# A nanobody on the surface of an N-acetyltransferase domain

The surface covered by this nanobody spanned helices, strands and loops of its target, an N-acetyltransferase domain-containing protein. It offered a mixture of hydrophobic side chains, charged groups and exposed backbone. All structures and binding outcomes described here were computed, not measured.

Target sequence: MIRALSLEDRDTVQQIWSLQHMAYPLEAELIGFSEIPPLQDTFDTIRASGETFFGYINEEGDLIGAIAVEPEQEQVTISRMMVHPGHFRKGIAGTLIRHVLECYKEAPMFVVSTGTRNTPAVTLYEKFGFVKNHAFEVAPGVELTEFHLHIH

Starting nanobody sequence: EVQLVESGGGLVKPGGSLRLSCAASGFTISTYVTAWFRQAPGKEREFVSAIWWGDIIYYADSVKGRFTISRDNAKNSLYLQMNSLRAEDTAVYYCAAFDFKSLSALQLNRDVWGQGTLVTVSS

Predicted complex (target, then binder):
Amino acid sequence: MIRALSLEDRDTVQQIWSLQHMAYPLEAELIGFSEIPPLQDTFDTIRASGETFFGYINEEGDLIGAIAVEPEQEQVTISRMMVHPGHFRKGIAGTLIRHVLECYKEAPMFVVSTGTRNTPAVTLYEKFGFVKNHAFEVAPGVELTEFHLHIH
Amino acid sequence: EVQLVESGGGLVKPGGSLRLSCAASGFTISTYVTAWFRQAPGKEREFVSAIWWGDIIYYADSVKGRFTISRDNAKNSLYLQMNSLRAEDTAVYYCAAFDFKSLSALQLNRDVWGQGTLVTVSS
Repeated sequence: MIRALSLEDRDTVQQIWSLQHMAYPLEAELIGFSEIPPLQDTFDTIRASGETFFGYINEEGDLIGAIAVEPEQEQVTISRMMVHPGHFRKGIAGTLIRHVLECYKEAPMFVVSTGTRNTPAVTLYEKFGFVKNHAFEVAPGVELTEFHLHIH
Repeated sequence: EVQLVESGGGLVKPGGSLRLSCAASGFTISTYVTAWFRQAPGKEREFVSAIWWGDIIYYADSVKGRFTISRDNAKNSLYLQMNSLRAEDTAVYYCAAFDFKSLSALQLNRDVWGQGTLVTVSS
């Protein structure tokens, strides 16, 4: 079940923080960035981020996926995408993307970035019609690709 | 209103030194990953150096030991000290800042780029 997450609810913010910390090391390994600095997010930085979060809640009430967006006049940026490592390949990320695209269907454009070597994420965004815009190296051997989806 | 402005480029002889500066306005650089890139004529833009969160610093192999990146949070500025300059260091140097909202999975929220400053290393 997907729902908007209240950042005023401490338990919700704690689940977001935990999900991020669980997913981060595996994603870093996937893109070849084994020396990535430790996460610096706190409950307060998440709460104050200005992002809107949607969560995928399982039958046990656990947050097993989350997507964050920053809607602006000219675009909606997908600023976070996280799936619990134990729940990969269950369509959770795709379901979260579909939800965001429907919620902001009047937006002229969506923007998202991911590590160029994150083949599952790249493939998923391309499946939704996202198109590569540009790429750049952010650390030795670590490249990000920015994707755009234009809406008519 | 969000802006990066580079300065300090110029002509220098091989073996010489230059210090590049990059002033940020409209945002606080200490909350961003900040970096220097360069682009030589006819080549793709390439990574030079970056400061990541926790003050973790990365250098491209080609500049390691010769270049030093630093940040002054009070002046909201990024610097690149370039020593032992070589002809192959000739390029337009760009300052960049990257906002990683999640600080995980390298999910970039936005990138900011300067207009560049030219460094020419020539006899």

Residues were numbered sequentially along each chain, not by an antibody convention. The binder's CDR2 loop lay against the target loops around Pro37 and Pro140, while its CDR3 loop reached across the strands bearing Glu70, Arg80 and Leu144. Each trial made one substitution in the working design, the best variant up to that point, and was judged against it.

## The CDR3 and CDR2 loops

In the first trial, changing binder Lys101 to Tyr seemed unfavorable to predicted binding. The lysine had formed a salt bridge with target Glu70 and hydrogen bonds involving target Ser49 and Arg80. Tyrosine still rested against target Glu51 and Ser79 but made none of those polar links, suggesting that this acidic patch suited a positive charge. Lys101 was kept.

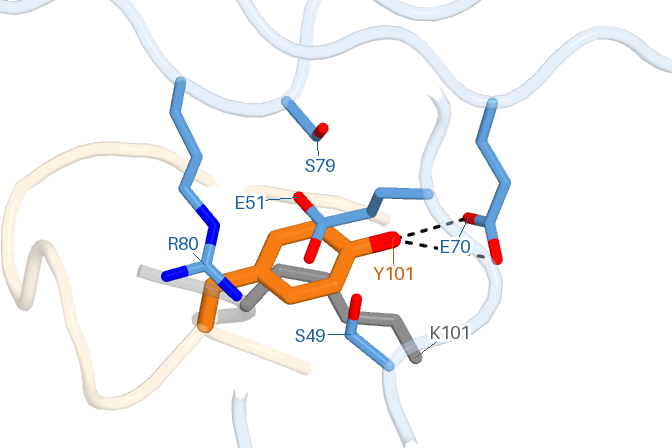
Binder Lys101 to Tyr, with the old side chain in gray, the new one in orange, and target Ser49, Glu51, Glu70, Ser79 and Arg80 in blue. Dashes in these pictures mark polar contacts in a single prediction; the text counts only contacts that most of the models share.

With binder Trp52 changed to Thr, the modelled hold on the target loosened greatly. Tryptophan had lain among target Phe33, Pro37, Val138 and Ala139 and hydrogen-bonded to the backbone of Val138. The variant could not be placed reliably on the target, perhaps because threonine was too small to bridge these two stretches of chain. Trp52 stayed.

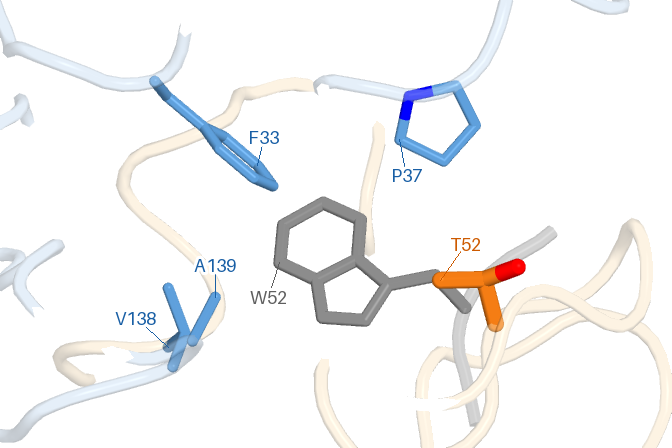
Binder Trp52 to Thr, laid onto the earlier design's pose, with target Phe33, Pro37, Val138 and Ala139.

## CDR3 along the target's strands

Here is what Asn109 to Ser did to the binder: it raised predicted affinity. Both side chains hydrogen-bonded to target Glu70, so a small hydroxyl was enough to serve that carboxylate. Elsewhere, binder Trp52 lost its contact with target Ala139. The contacts did not explain the gain, but Ser109 entered the working design.

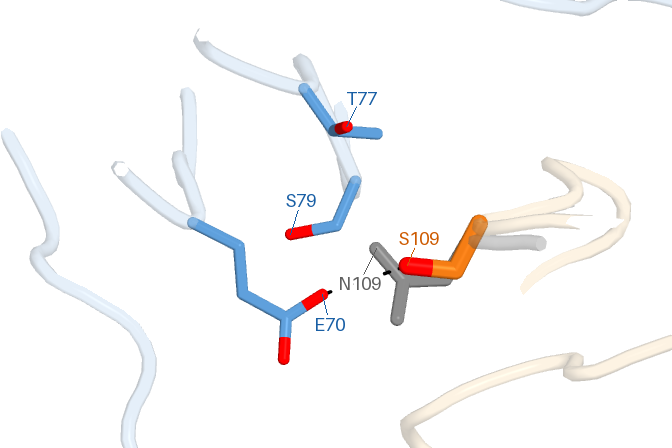
Binder Asn109 to Ser, with target Glu70, Thr77 and Ser79.

Placed in this new working design, Gln107 to Tyr appeared inconsequential for predicted binding. Glutamine had hydrogen-bonded to the backbone of target Arg80 and Met81. Tyrosine gave up those bonds, but touched a wider patch that included target Ile78 and Val112, and hydrogen-bonded to target Tyr125. The gains and losses may have cancelled, and Gln107 was retained.

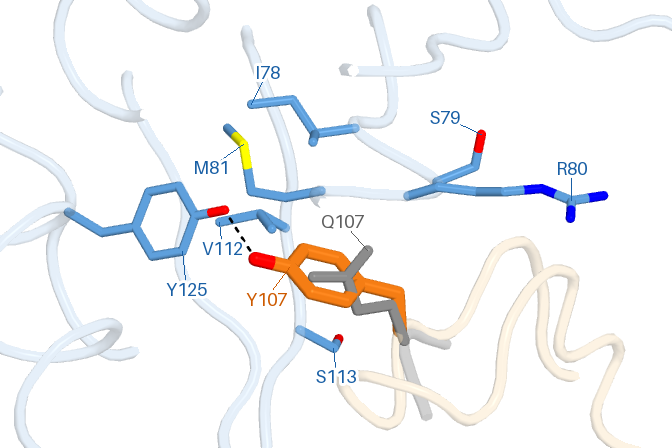
Binder Gln107 to Tyr, with target residues including Ile78, Arg80, Met81, Val112 and Tyr125.

With Asp111 changed to Ala, the binder's computed grip loosened. Aspartate had sat near the like charge of target Glu146, so removing it might have looked helpful. However, alanine found no stable partner and the binder shifted. Its residues 102 to 104 gained contacts, while its Phe37 lost target Glu137 and its Trp53 lost target Pro38 and Gln40. The shift may have cost more than any relief from repulsion, and Asp111 remained.

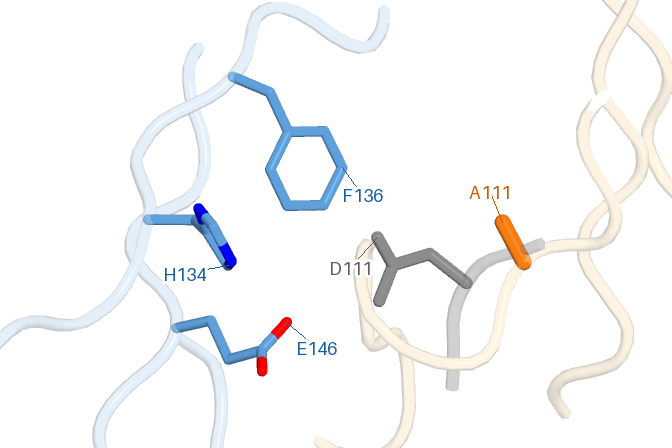
Binder Asp111 to Ala, with target His134, Phe136 and Glu146.

## The CDR2 aromatic patch and the charged end of CDR3

The effect of binder Trp52 to Tyr was to lower predicted affinity sharply. Tyrosine kept the hydrogen bond to the target's Val138 backbone and touched target Phe33 and Ile36, but no longer packed against Pro37 or Val138. Binder Trp53 and Tyr58 also lost their hydrogen bonds to target backbone. Together with the threonine result, this suggested that the site needed the size and shape of the indole ring, which was kept.

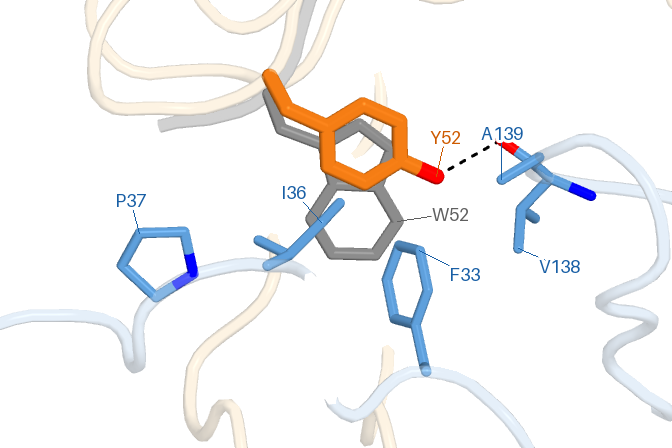
Binder Trp52 to Tyr, with target Phe33, Ile36, Pro37, Val138 and Ala139.

Changing binder Arg110 to Glu seemed highly unfavorable to modelled binding. In the working design, arginine formed a salt bridge with target Glu72, whereas the variant had no dependable bound arrangement. Reversing the charge probably turned an attraction into a repulsion, and the substitution was dropped.

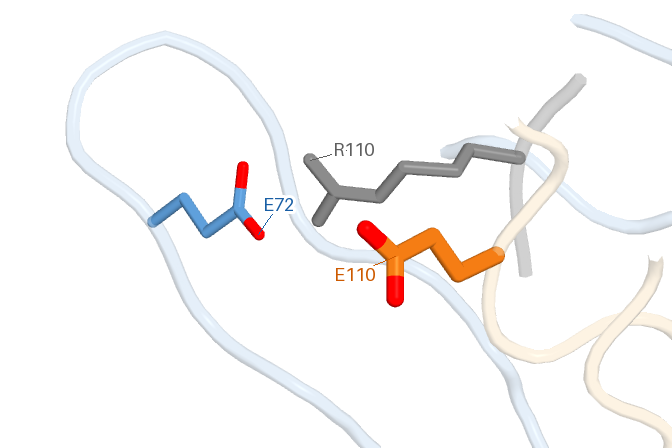
Binder Arg110 to Glu, with target Glu72.

With Asp111 changed to Glu, the binder's predicted hold was essentially unchanged. The longer side chain hydrogen-bonded to target His134 and touched target Phe136, while remaining near the negative charge of target Glu146. Since either acid fared better than alanine, a carboxylate here may have helped to position the loop. The working design kept Asp111.

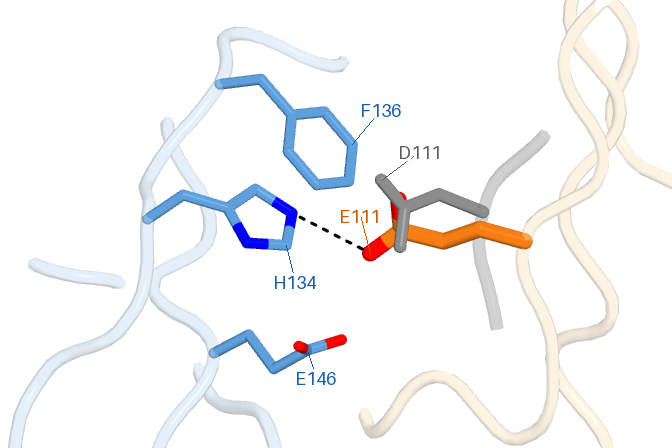
Binder Asp111 to Glu, with target His134, Phe136 and Glu146.

## The target's helix and neighboring loops

Here is what Ser104 to Asn did to the binder: it greatly lowered computed affinity. Serine had only brushed the target, around Gln20, Tyr24 and Arg80. Asparagine met target Ala23 and hydrogen-bonded to the backbone of Tyr24, but the contacts of binder Lys101 were rearranged, and binder Trp53 and Tyr58 lost bonds to target backbone. The larger side chain may have gained its local contacts by disturbing the wider fit. Ser104 stayed.

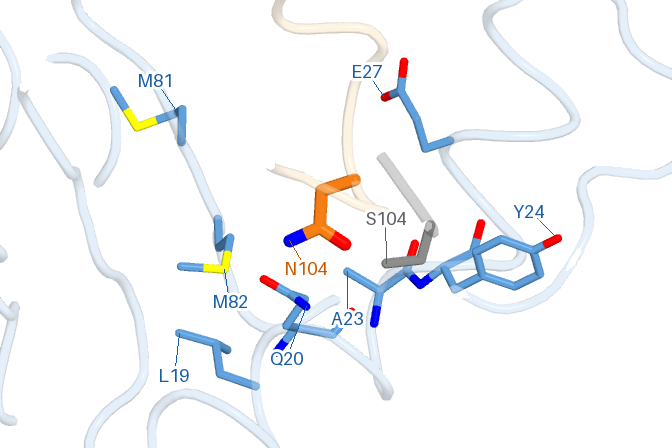
Binder Ser104 to Asn, with the old binder laid onto the new pose, near target Gln20, Ala23, Tyr24 and Glu27.

Binder Tyr58 to Asn appeared strongly unfavorable to predicted binding. Tyrosine had lain against target Phe33, Ala139 and Pro140 and hydrogen-bonded to the backbone of target Glu35. Asparagine retained only Pro140. A few contacts formed elsewhere, but binder Trp52 lost its contact with target Pro37 and its bond to Val138. The short amide probably could not span the two target loops, and Tyr58 was retained.

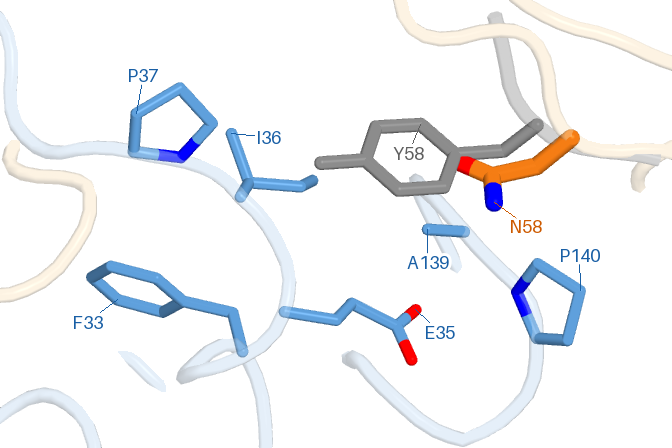
Binder Tyr58 to Asn, with target residues including Phe33, Glu35, Ala139 and Pro140.

With Leu103 changed to Gly, the binder's modelled hold tightened. Leucine had leaned on target Gln40, whereas glycine only grazed target Leu39. Next door, however, binder Ser104 gained a hydrogen bond to target Arg80. Glycine allows backbone shapes that other residues resist, so it may have let CDR3 settle more comfortably. Gly103 joined Ser109 in the working design.

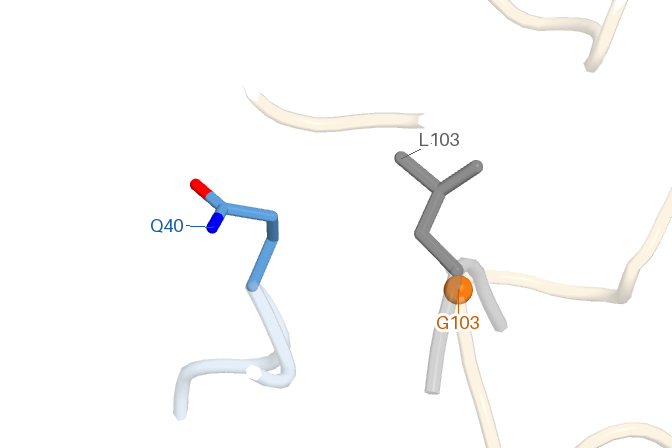
Binder Leu103 to Gly, with target Gln40.

What Tyr58 to Met did to the binder was to reduce its expected affinity steeply. Methionine preserved the contacts with target Phe33, Ala139 and Pro140 but had no hydroxyl to offer the backbone of Glu35. The bond from binder Ser104 to target Arg80 also disappeared. Both replacements at position 58 had lost the Glu35 bond, suggesting that hydrophobic contact alone was insufficient. Tyrosine stayed.

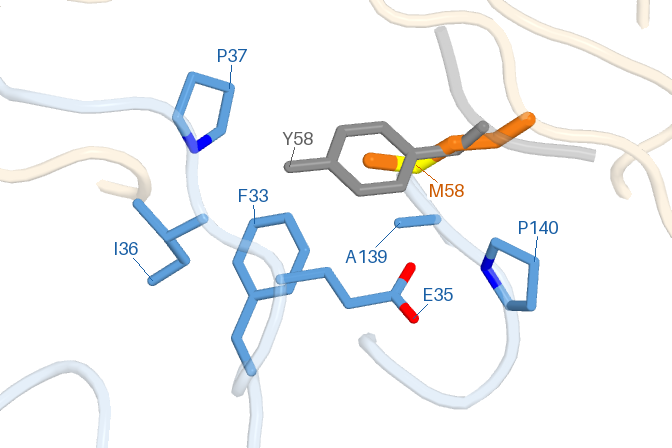
Binder Tyr58 to Met, with target residues including Phe33, Glu35, Ala139 and Pro140.

Binder Tyr59 to Leu seemed to matter little for computed binding. Either side chain made only glancing contact with target Pro140, which probably explained why this position tolerated a change when its neighbor had not. The substitution was not carried forward.

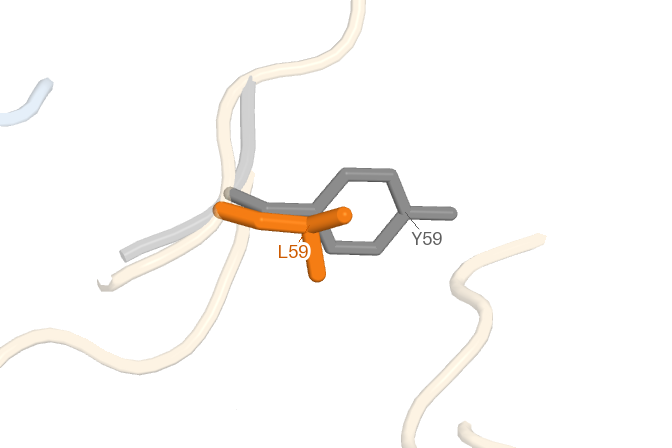
Binder Tyr59 to Leu, with no target residue close enough to be drawn.

## CDR3 beside target Phe136 and Ser113

With Phe98 changed to Leu, the binder's predicted grip tightened. Phenylalanine had touched target Phe136 and Val138, and leucine kept only Phe136. Binder Phe37 now reached Phe136 as well, while binder Leu106 exchanged target Tyr24 and Ala28 for Gly115 and a backbone hydrogen bond to Ser113. The smaller side chain may have let the binder sit closer to these strands, although its Ser104 lost the bond to target Arg80. Leu98 was carried forward.

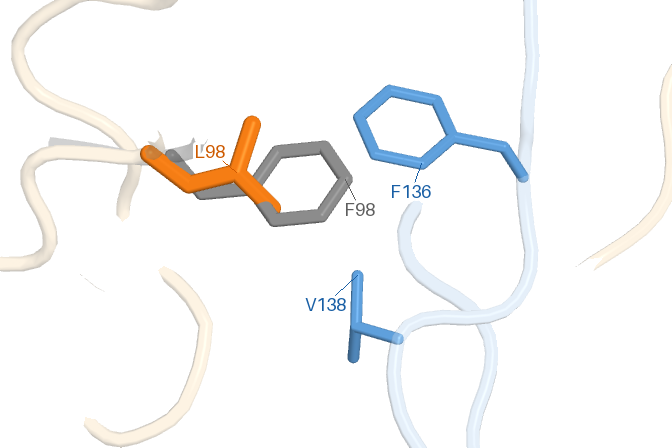
Binder Phe98 to Leu, with target Phe136 and Val138.

Here is what Leu106 to Pro did to the binder: it lowered modelled affinity severely. Leucine had nestled among target Ile31, Gly115, Val142 and Leu144, with its backbone bonded to target Ser113. No trustworthy placement emerged for the variant. Proline is shorter, restricts the backbone and lacks an amide hydrogen, so it could have disrupted both kinds of interaction. Leu106 was kept.

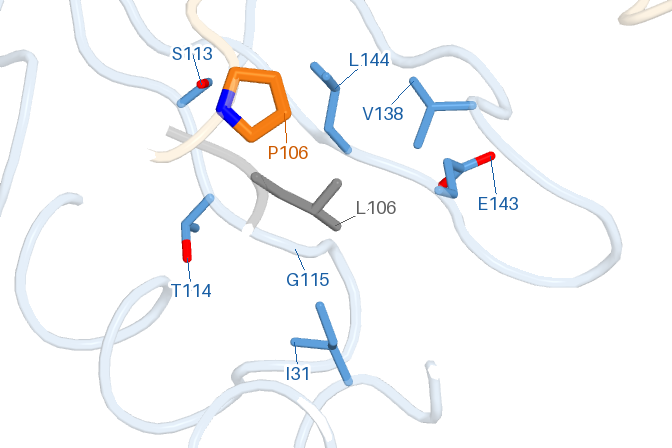
Binder Leu106 to Pro, laid onto the earlier design's pose, near target Ile31, Ser113, Gly115 and Leu144.

Binder Leu108 to Asp appeared very unfavorable to predicted binding. Leucine had hydrogen-bonded through its backbone to target Ser113, and the variant could not be positioned with confidence. That bond alone did not explain the result, since aspartate has the same backbone. A new negative charge near target Glu146 was one possible cause. Leu108 remained.

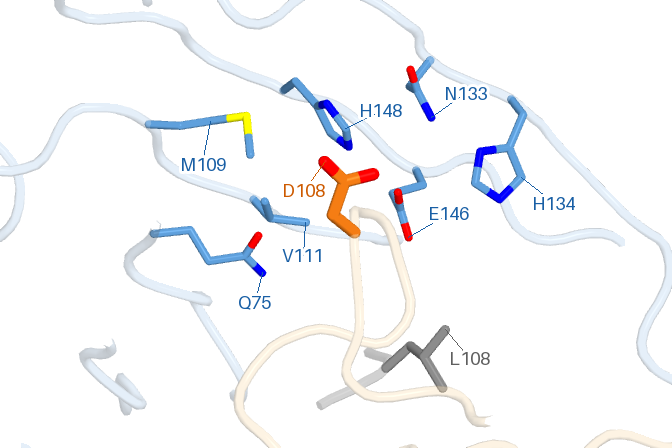
Binder Leu108 to Asp, laid onto the earlier design's pose, near target Val111, His134, Glu146 and His148.

## The interface as a whole

The best design of the series combined Phe98 to Leu, Leu103 to Gly and Asn109 to Ser, all in CDR3. It was predicted to bind far better than the starting nanobody, and its interface was modelled with confidence.

Final nanobody sequence: EVQLVESGGGLVKPGGSLRLSCAASGFTISTYVTAWFRQAPGKEREFVSAIWWGDIIYYADSVKGRFTISRDNAKNSLYLQMNSLRAEDTAVYYCAALDFKSGSALQLSRDVWGQGTLVTVSS

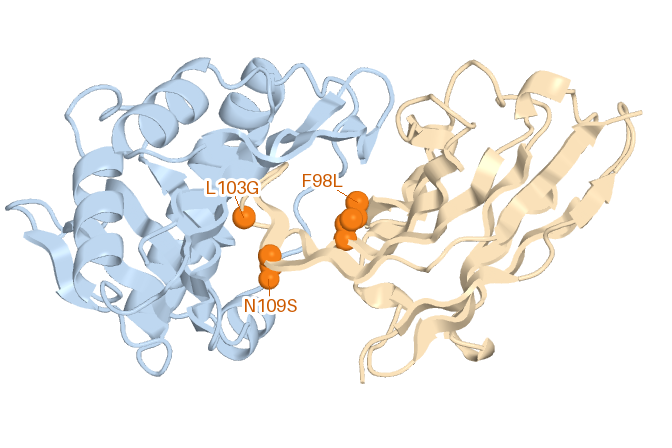
The whole final complex, with the target in pale blue, the binder in pale orange, and side chains that differ from the start as orange spheres.

The predictions favored a binder that bridged the target's loops with large aromatic side chains in CDR2. Tryptophan at 52 and tyrosine at 58 each combined broad packing with a hydrogen bond to target backbone. In CDR3, the predictions favored positive charges at 101 and 110, toward target Glu70 and Glu72, along with leucines at 106 and 108 and either acid at 111.

Around these anchors, smaller binder residues fared better in the models: leucine at 98, glycine at 103, and serine at 104 and 109. Positions 59 and 107 each tolerated the one alternative tried. The changes to avoid, on these predictions, were shrinking the aromatics at 52 and 58, removing or reversing the CDR3 charges, enlarging residue 104, and placing proline at 106 or aspartate at 108.